Engineer: How does a nanobody grip a site made mostly of strands, where greasy side chains and backbone hydrogen-bonding groups lie among charged residues? The target is small nuclear ribonucleoprotein Sm D2 from Lotharella.

Target sequence: MDDNNSKFGSGPFILLKKSLTASAKIYVLTNDHHKFTGYLRSFDKHCNLIIENVTEIWHEKKKNNKKIITKEKYSPIIFLRGDTIIIVSKFHAN

Starting nanobody: QVQLVESGGGSVQAGGSLRLSCAASGRTSSIQAMAWFRQAPGKERENVAVITSLGGVTYYAESVKGRFTISRDNAKNTVYLQMNSLKPEDTAVYYCAAASGPIRPLTEAEEYDYWGQGTQVTVSS

Predicted starting complex, target first:
Amino acid sequence: MDDNNSKFGSGPFILLKKSLTASAKIYVLTNDHHKFTGYLRSFDKHCNLIIENVTEIWHEKKKNNKKIITKEKYSPIIFLRGDTIIIVSKFHAN
Amino acid sequence: QVQLVESGGGSVQAGGSLRLSCAASGRTSSIQAMAWFRQAPGKERENVAVITSLGGVTYYAESVKGRFTISRDNAKNTVYLQMNSLKPEDTAVYYCAAASGPIRPLTEAEEYDYWGQGTQVTVSS
Repeated sequence: MDDNNSKFGSGPFILLKKSLTASAKIYVLTNDHHKFTGYLRSFDKHCNLIIENVTEIWHEKKKNNKKIITKEKYSPIIFLRGDTIIIVSKFHAN
Repeated sequence: QVQLVESGGGSVQAGGSLRLSCAASGRTSSIQAMAWFRQAPGKERENVAVITSLGGVTYYAESVKGRFTISRDNAKNTVYLQMNSLKPEDTAVYYCAAASGPIRPLTEAEEYDYWGQGTQVTVSS
């Protein structure tokens, strides 16, 4: 049970706490423009995250060609350092 | 500045059990995850199990799930791998590894900064 600490229930981490409790899929954008989706397993006050069943998506520009290629990588478990994170939100499939 | 020493390897018959230990020393407070990897002859090193400092989250490779258990004793700075129902295909050198600093994937050997010397596990049929 991770939803019994009022310190996180009323602050900016309420999204993370709700996502952890609900086992909801989250979306994370990092400062290198990589996008991660997966299931939050733990976080701390520095916004460090442990995420499971993670799909990572990013884009690369081919050399001497203006074509953009989308890359995708699956990782069973990832640590993300909080200072790399730009956005964390609930994942919503359109 | 982290040193890892494995112990507990050896020979055992199929169906048997072994418990590996990995004692950590040095700047252990910076460790964010510890893991066991193994390498069989002629094969690439593969992740067996992970335990995180944050939340104590564990992960197991599918080939060992339900048979192996990773655990940590923070008072002794030691991580264990309890290996039950051992099979000949579990024969390998087992390595303890630790990661500090900013890391992302925890099942990839390249993400681990510190490594033990390895301990041999041999399972005979």

Analyst: It has to match shape and polarity together. The binder's CDR2 lies against the target around I50, while CDR3 hydrogen-bonds to the backbone of target I77 and F79 and forms salt bridges with target D32 and K73. Numbering is sequential along each chain, not by an antibody scheme. All structures and binding outcomes here are computed, not measured.

Engineer: In the binder's CDR3, E108 makes the salt bridge with target K73. Is predicted binding tighter or looser after E108→Q?

Analyst: Far looser, and the mutant has no reliable pose. Glutamine keeps roughly the shape of glutamate but drops the charge, so attraction to the lysine probably matters.

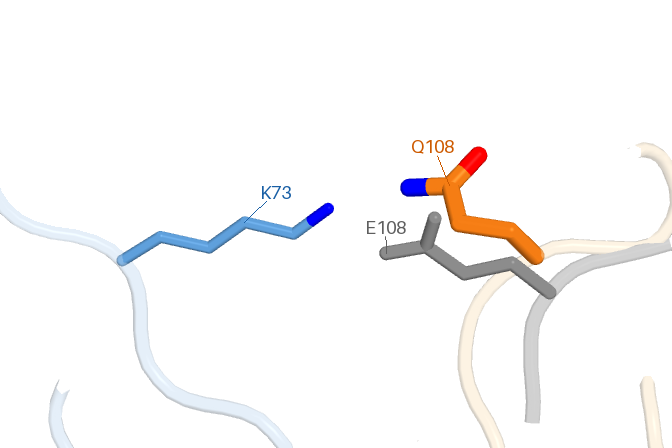
E108→Q laid onto the parent's pose near target K73, with the old side chain gray, the new one orange and target residues blue. Each close-up shows one of several predicted models, with close polar atoms joined by dashes; the description keeps to bonds found in a majority of the models.

Engineer: V57 in the binder's CDR2 rests against target R41 and I50. Does V57→A make it a weaker binder in the predictions?

Analyst: Yes, much weaker, with no convincing placement on the target. Alanine is probably too short to cover the isoleucine and the arginine's hydrocarbon stem.

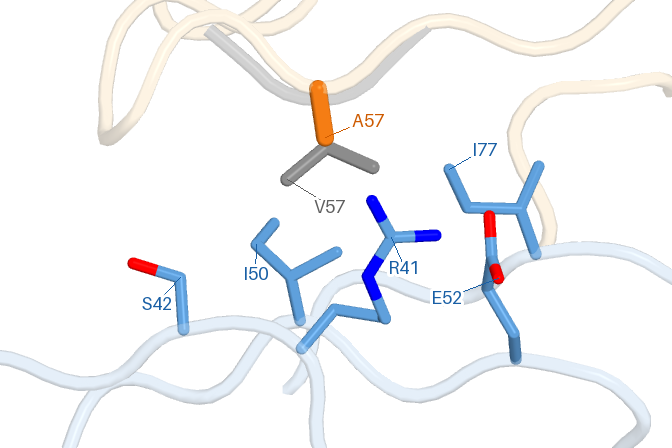
V57→A laid onto the parent's pose, beside target R41, S42, I50, E52 and I77.

Engineer: The binder's T107, in CDR3, touches target P76. True or false: T107→P boosts predicted affinity.

Analyst: False; it falls sharply, and the complex is too uncertain to read contacts from. Proline removes threonine's branched side chain and constrains the backbone right beside binder L106, which hydrogen-bonds to the target. Either change could be responsible.

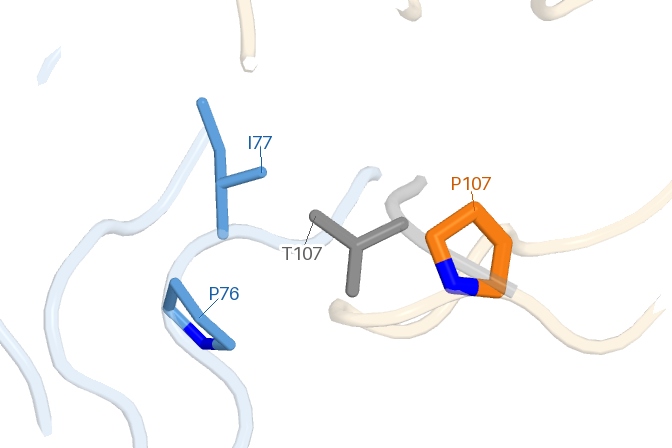
T107→P with target P76 and I77.

Engineer: P102 in the binder's CDR3 sits against target R81. Tighter or looser in the model after P102→D?

Analyst: Much looser. An aspartate near an arginine looks attractive, but no trustworthy pose emerges. The proline may be holding the loop in a shape that a possible charge pair cannot make up for.

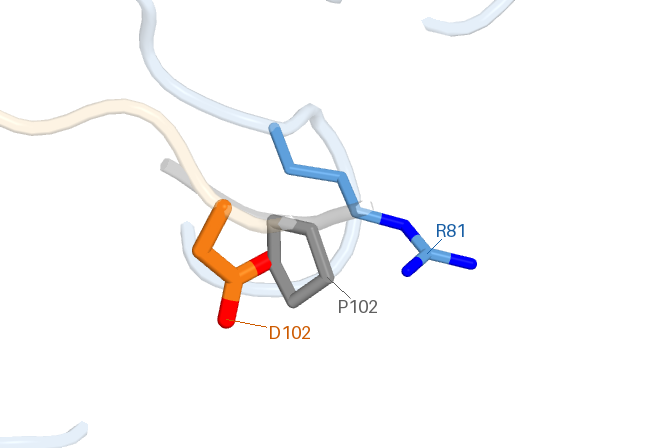
P102→D laid onto the parent's pose, next to target R81.

Engineer: The binder's Q32, in CDR1, leans on target F79. Would Q32→I be expected to weaken binding?

Analyst: No, it is predicted to strengthen it, and this mutant becomes the parent sequence. Isoleucine still meets F79, while binder I103 draws away from that ring. A nonpolar side chain plausibly suits the phenylalanine better than an amide that needs hydrogen-bonding partners.

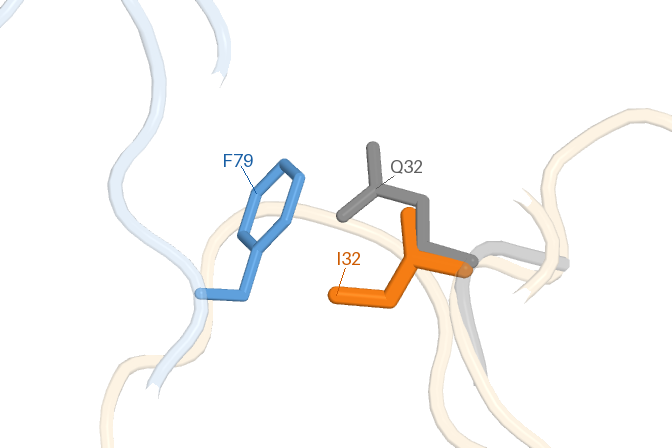
Q32→I against target F79.

Engineer: L54 in the binder's CDR2 contacts target S42, F43, D44, N48, L49 and I50. True or false: L54→I raises computed affinity.

Analyst: False; it drops steeply against the parent sequence, and the binder finds no dependable pose. Isoleucine branches closer to the backbone, which might disturb the fit in this background, but there are no reliable contacts to confirm that.

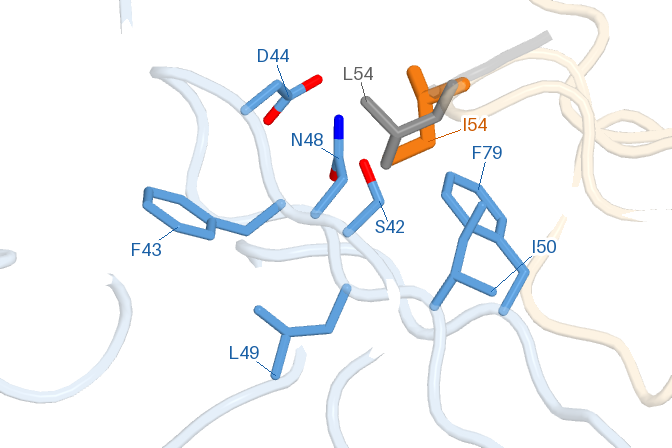
L54→I among target S42, F43, D44, N48, L49, I50 and F79.

Engineer: The binder's P105, in CDR3, only grazes target K73, S75, I77 and I78. Does the prediction tighten or loosen with P105→V?

Analyst: It tightens, so V105 joins I32 in the parent sequence. Valine settles against target S75, although binder P102 leaves target R81 and binder R104 loses a salt bridge to target E56. Valine favors an extended backbone, which may help its neighbors R104 and L106 pair with the target strand.

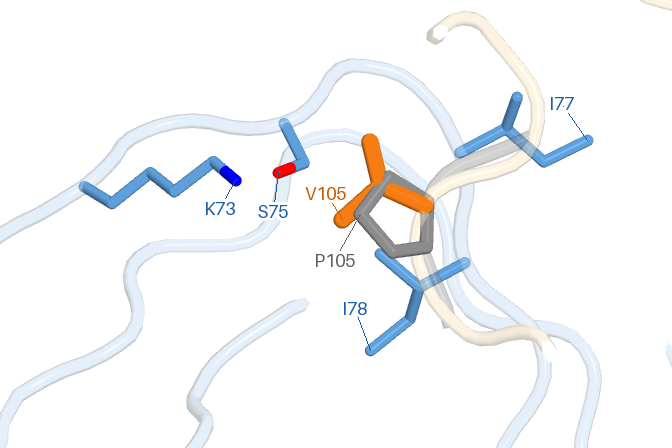
P105→V near target K73, S75, I77 and I78.

Engineer: With V105 in place, binder L54 still covers target S42 through D44 and N48 through I50. Is L54→I a weaker binder in this background, by prediction?

Analyst: Not weaker, just about equivalent, and the parent sequence keeps leucine. Isoleucine gives up target L49 and picks up F79, apparently an even trade. The contacts don't explain why the same substitution was so costly before.

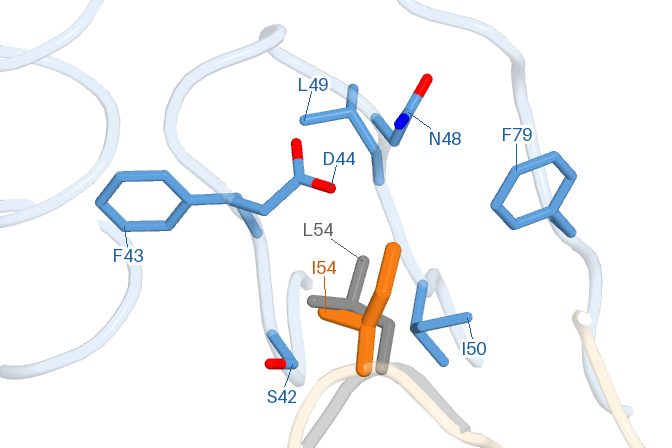
L54→I with target S42, F43, D44, N48, L49, I50 and F79.

Engineer: Back to binder E108 and its salt bridge with target K73. True or false: E108→W improves modelled affinity.

Analyst: False; it goes down. Tryptophan lies against K73, but the salt bridge is gone. Since glutamine also loses ground, the shared problem is probably the missing negative charge, which contact with a large ring does not replace.

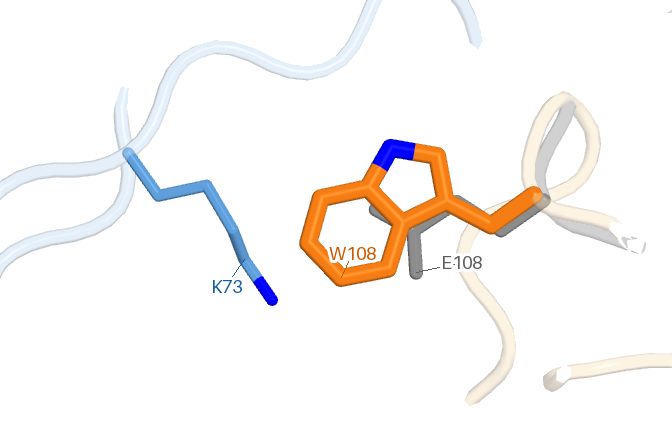
E108→W beside target K73.

Engineer: Binder T107 rests on target P76. Tighter or looser predicted binding after T107→S?

Analyst: Far looser. Serine still touches P76, and binder P102 even regains target R81, so the contacts don't account for the loss. Serine keeps the hydroxyl and lacks only a methyl group, suggesting that threonine's branching helps with packing or loop shape.

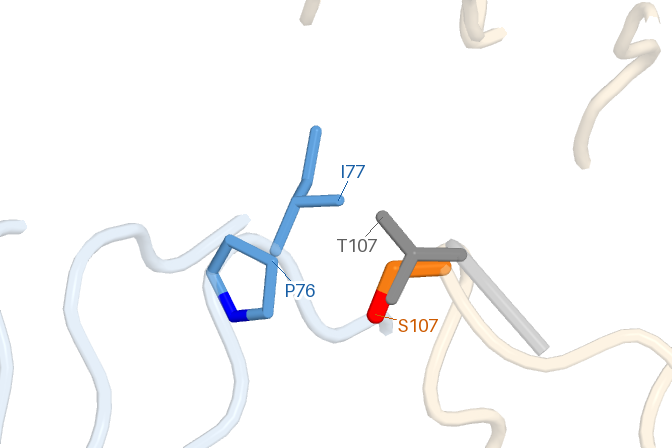
T107→S next to target P76 and I77.

Engineer: Binder V57 covers target R41 and I50. Does the model make V57→M a weaker binder?

Analyst: Yes, weaker by a wide margin, even though methionine keeps those partners and reaches target S42. With both the shorter alanine and the longer, flexible methionine faring badly, this spot seems to want valine's compact, branched shape.

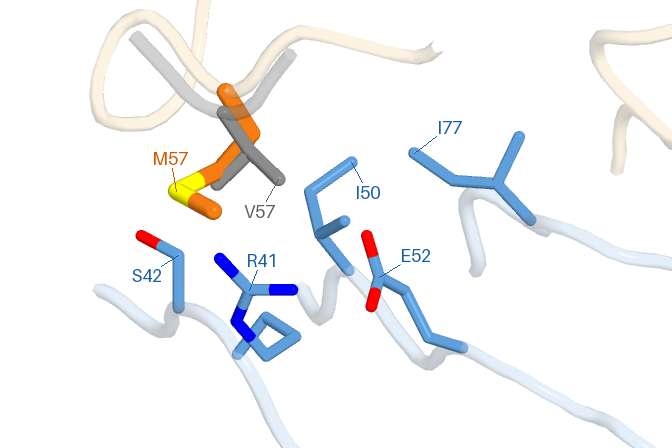
V57→M among target R41, S42, I50, E52 and I77.

Engineer: I103 in the binder's CDR3 now just brushes target F79. True or false: I103→A increases expected affinity.

Analyst: True, predicted affinity rises, and A103 is carried into the parent sequence. Alanine hardly touches F79 either, so no new contact explains the gain. Perhaps trimming a bulky side chain that does little at the interface lets the loop settle more easily.

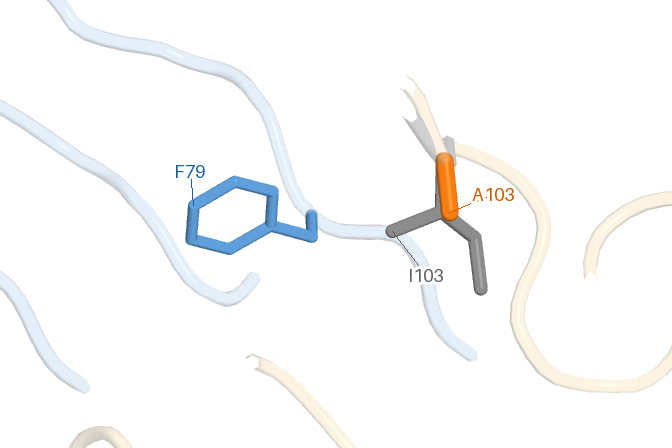
I103→A near target F79.

Engineer: In this parent sequence, binder V105 makes only glancing contact with target K73, S75, I77 and I78. Tighter or looser, as computed, after V105→I?

Analyst: Neither, really, so valine stays. Isoleucine reaches target K73 with no clear benefit. Both residues branch near the backbone and favor extended conformations, which may count for more here than reach.

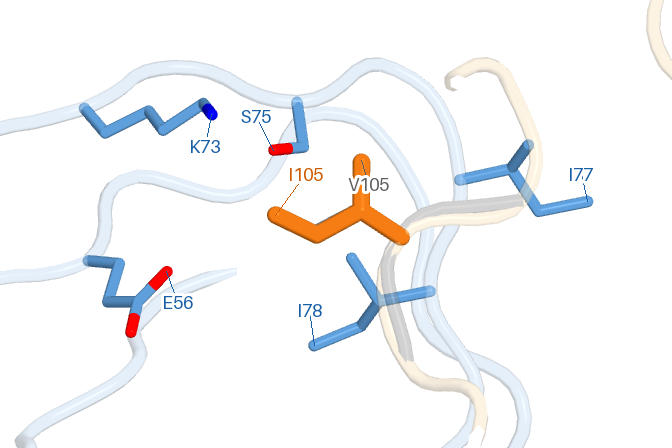
V105→I with target E56, K73, S75, I77 and I78.

Engineer: The binder's T52, in CDR2, sits on target I50. Is T52→I predicted to bind more weakly?

Analyst: Yes, much more weakly. Isoleucine keeps I50 and adds target I77, but its surroundings shift. Binder L54 trades target S42 and L49 for F79, and binder L106 loses its packing against I77. Binder T58 gains a backbone hydrogen bond to target R41, and binder V105 meets target I78. The extra bulk probably displaces neighbors that already fit well, and the lost hydroxyl may also matter.

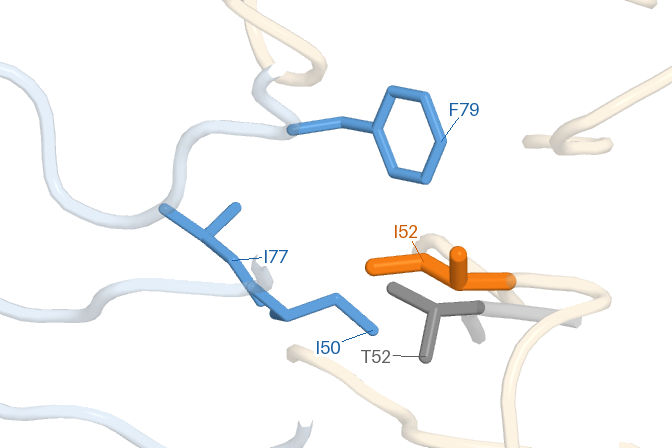
T52→I beside target I50, I77 and F79.

Engineer: Binder T107 still touches target P76. True or false: T107→Y lifts predicted affinity.

Analyst: False; it declines. Tyrosine spans target S75 and P76, but binder L106 loses contact with target I78, so the ring may nudge the loop out of place. Proline, serine and tyrosine all lack threonine's small, branched shape, and all fall short of it.

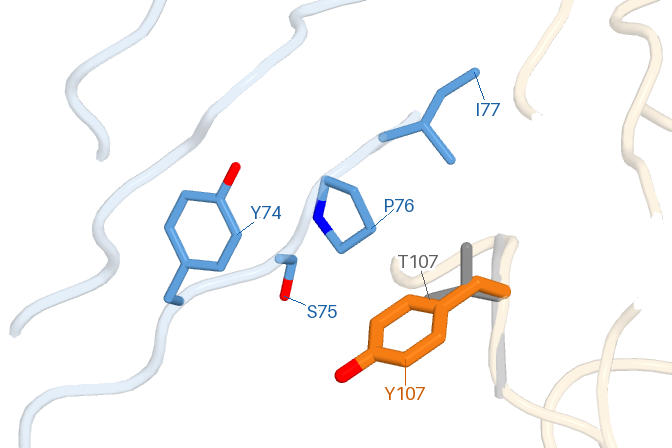
T107→Y along target Y74, S75, P76 and I77.

Engineer: Now that the parent sequence carries A103, take binder L54 again, on target S42 through D44 and N48 through I50. Is modelled binding tighter or looser after L54→I?

Analyst: About the same, and leucine is retained. Isoleucine gains target F79 while letting go of both L49 and I50. Its effect seems to depend on the rest of the binder, but in none of these backgrounds does it beat leucine.

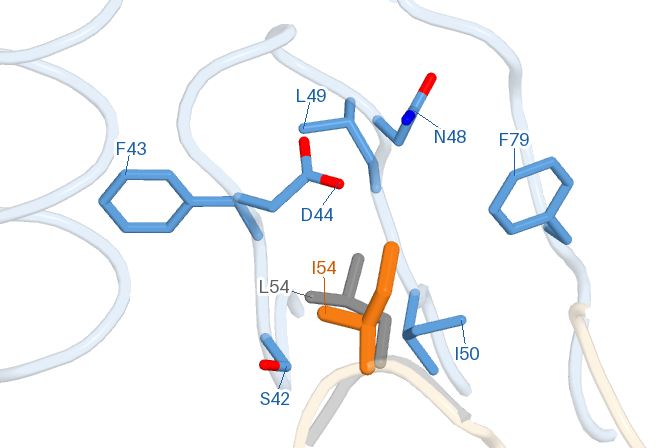
L54→I surrounded by target S42, F43, D44, N48, L49, I50 and F79.

Engineer: Binder I32 lies against target F79. Does I32→Y weaken the computed binding?

Analyst: Yes, it is weaker, so isoleucine stays. Tyrosine still contacts F79, and binder L54 gains a backbone hydrogen bond to target S42, which leaves the loss without an obvious cause in the contacts. Since isoleucine outdoes both glutamine and tyrosine, a moderately sized, wholly nonpolar side chain seems the best partner for that ring.

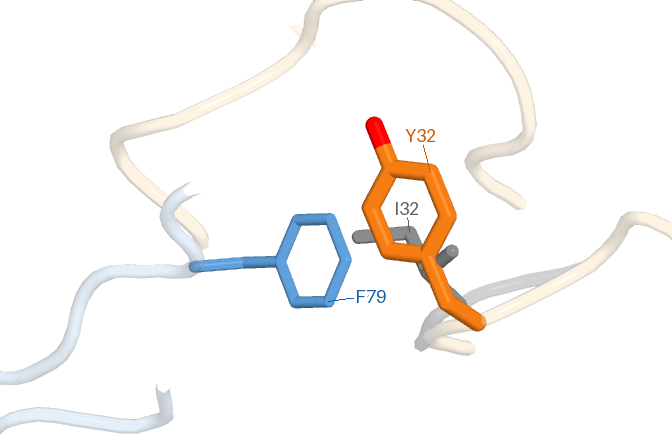
I32→Y against target F79.

Engineer: Which design comes out best overall?

Analyst: The one carrying Q32→I/I103→A/P105→V. It is predicted to bind far better than the starting nanobody, and its modelled interface is a confident one.

Final sequence: QVQLVESGGGSVQAGGSLRLSCAASGRTSSIIAMAWFRQAPGKERENVAVITSLGGVTYYAESVKGRFTISRDNAKNTVYLQMNSLKPEDTAVYYCAAASGPARVLTEAEEYDYWGQGTQVTVSS

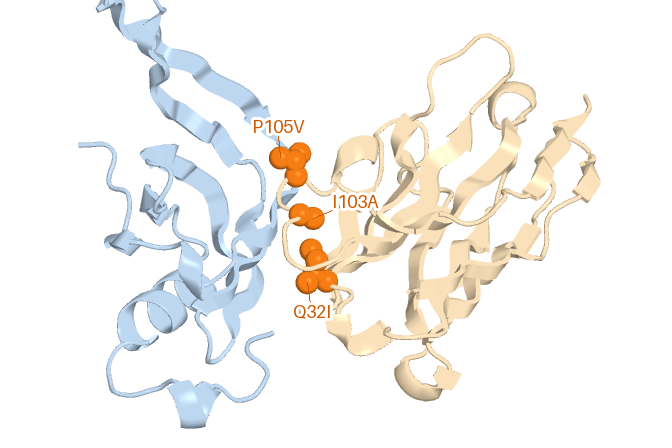
The whole final complex, with the target pale blue, the binder pale orange and the side chains that differ from the start shown as orange spheres.

Engineer: So what does this target want from a binder?

Analyst: The predictions favor a CDR3 that runs along the target strand, with binder R104 and L106 making backbone hydrogen bonds to target F79 and I77. R104 also pairs with target D32 and lies against F36 and L80, while L106 covers I77, I78 and F79. Neither is varied here, so their importance is inferred from contacts, as is that of binder Y59 on target P76 and I77.

Elsewhere in the binder's CDR3, the models prefer a negative charge at 108 for target K73, threonine at 107 against target P76, valine or isoleucine at 105, a small residue at 103, and proline over aspartate at 102. In CDR1, they favor isoleucine at 32 against target F79. In CDR2, they favor a close fit around target I50 from threonine at 52, leucine at 54 and valine at 57, with isoleucine at 54 tolerated only in some backgrounds.

They argue against removing the charge at binder position 108, resizing 57 or 107, enlarging 52, or putting tyrosine at 32. Extra contacts alone are a poor guide, since several larger side chains touch more of this target and are still predicted to bind it less well.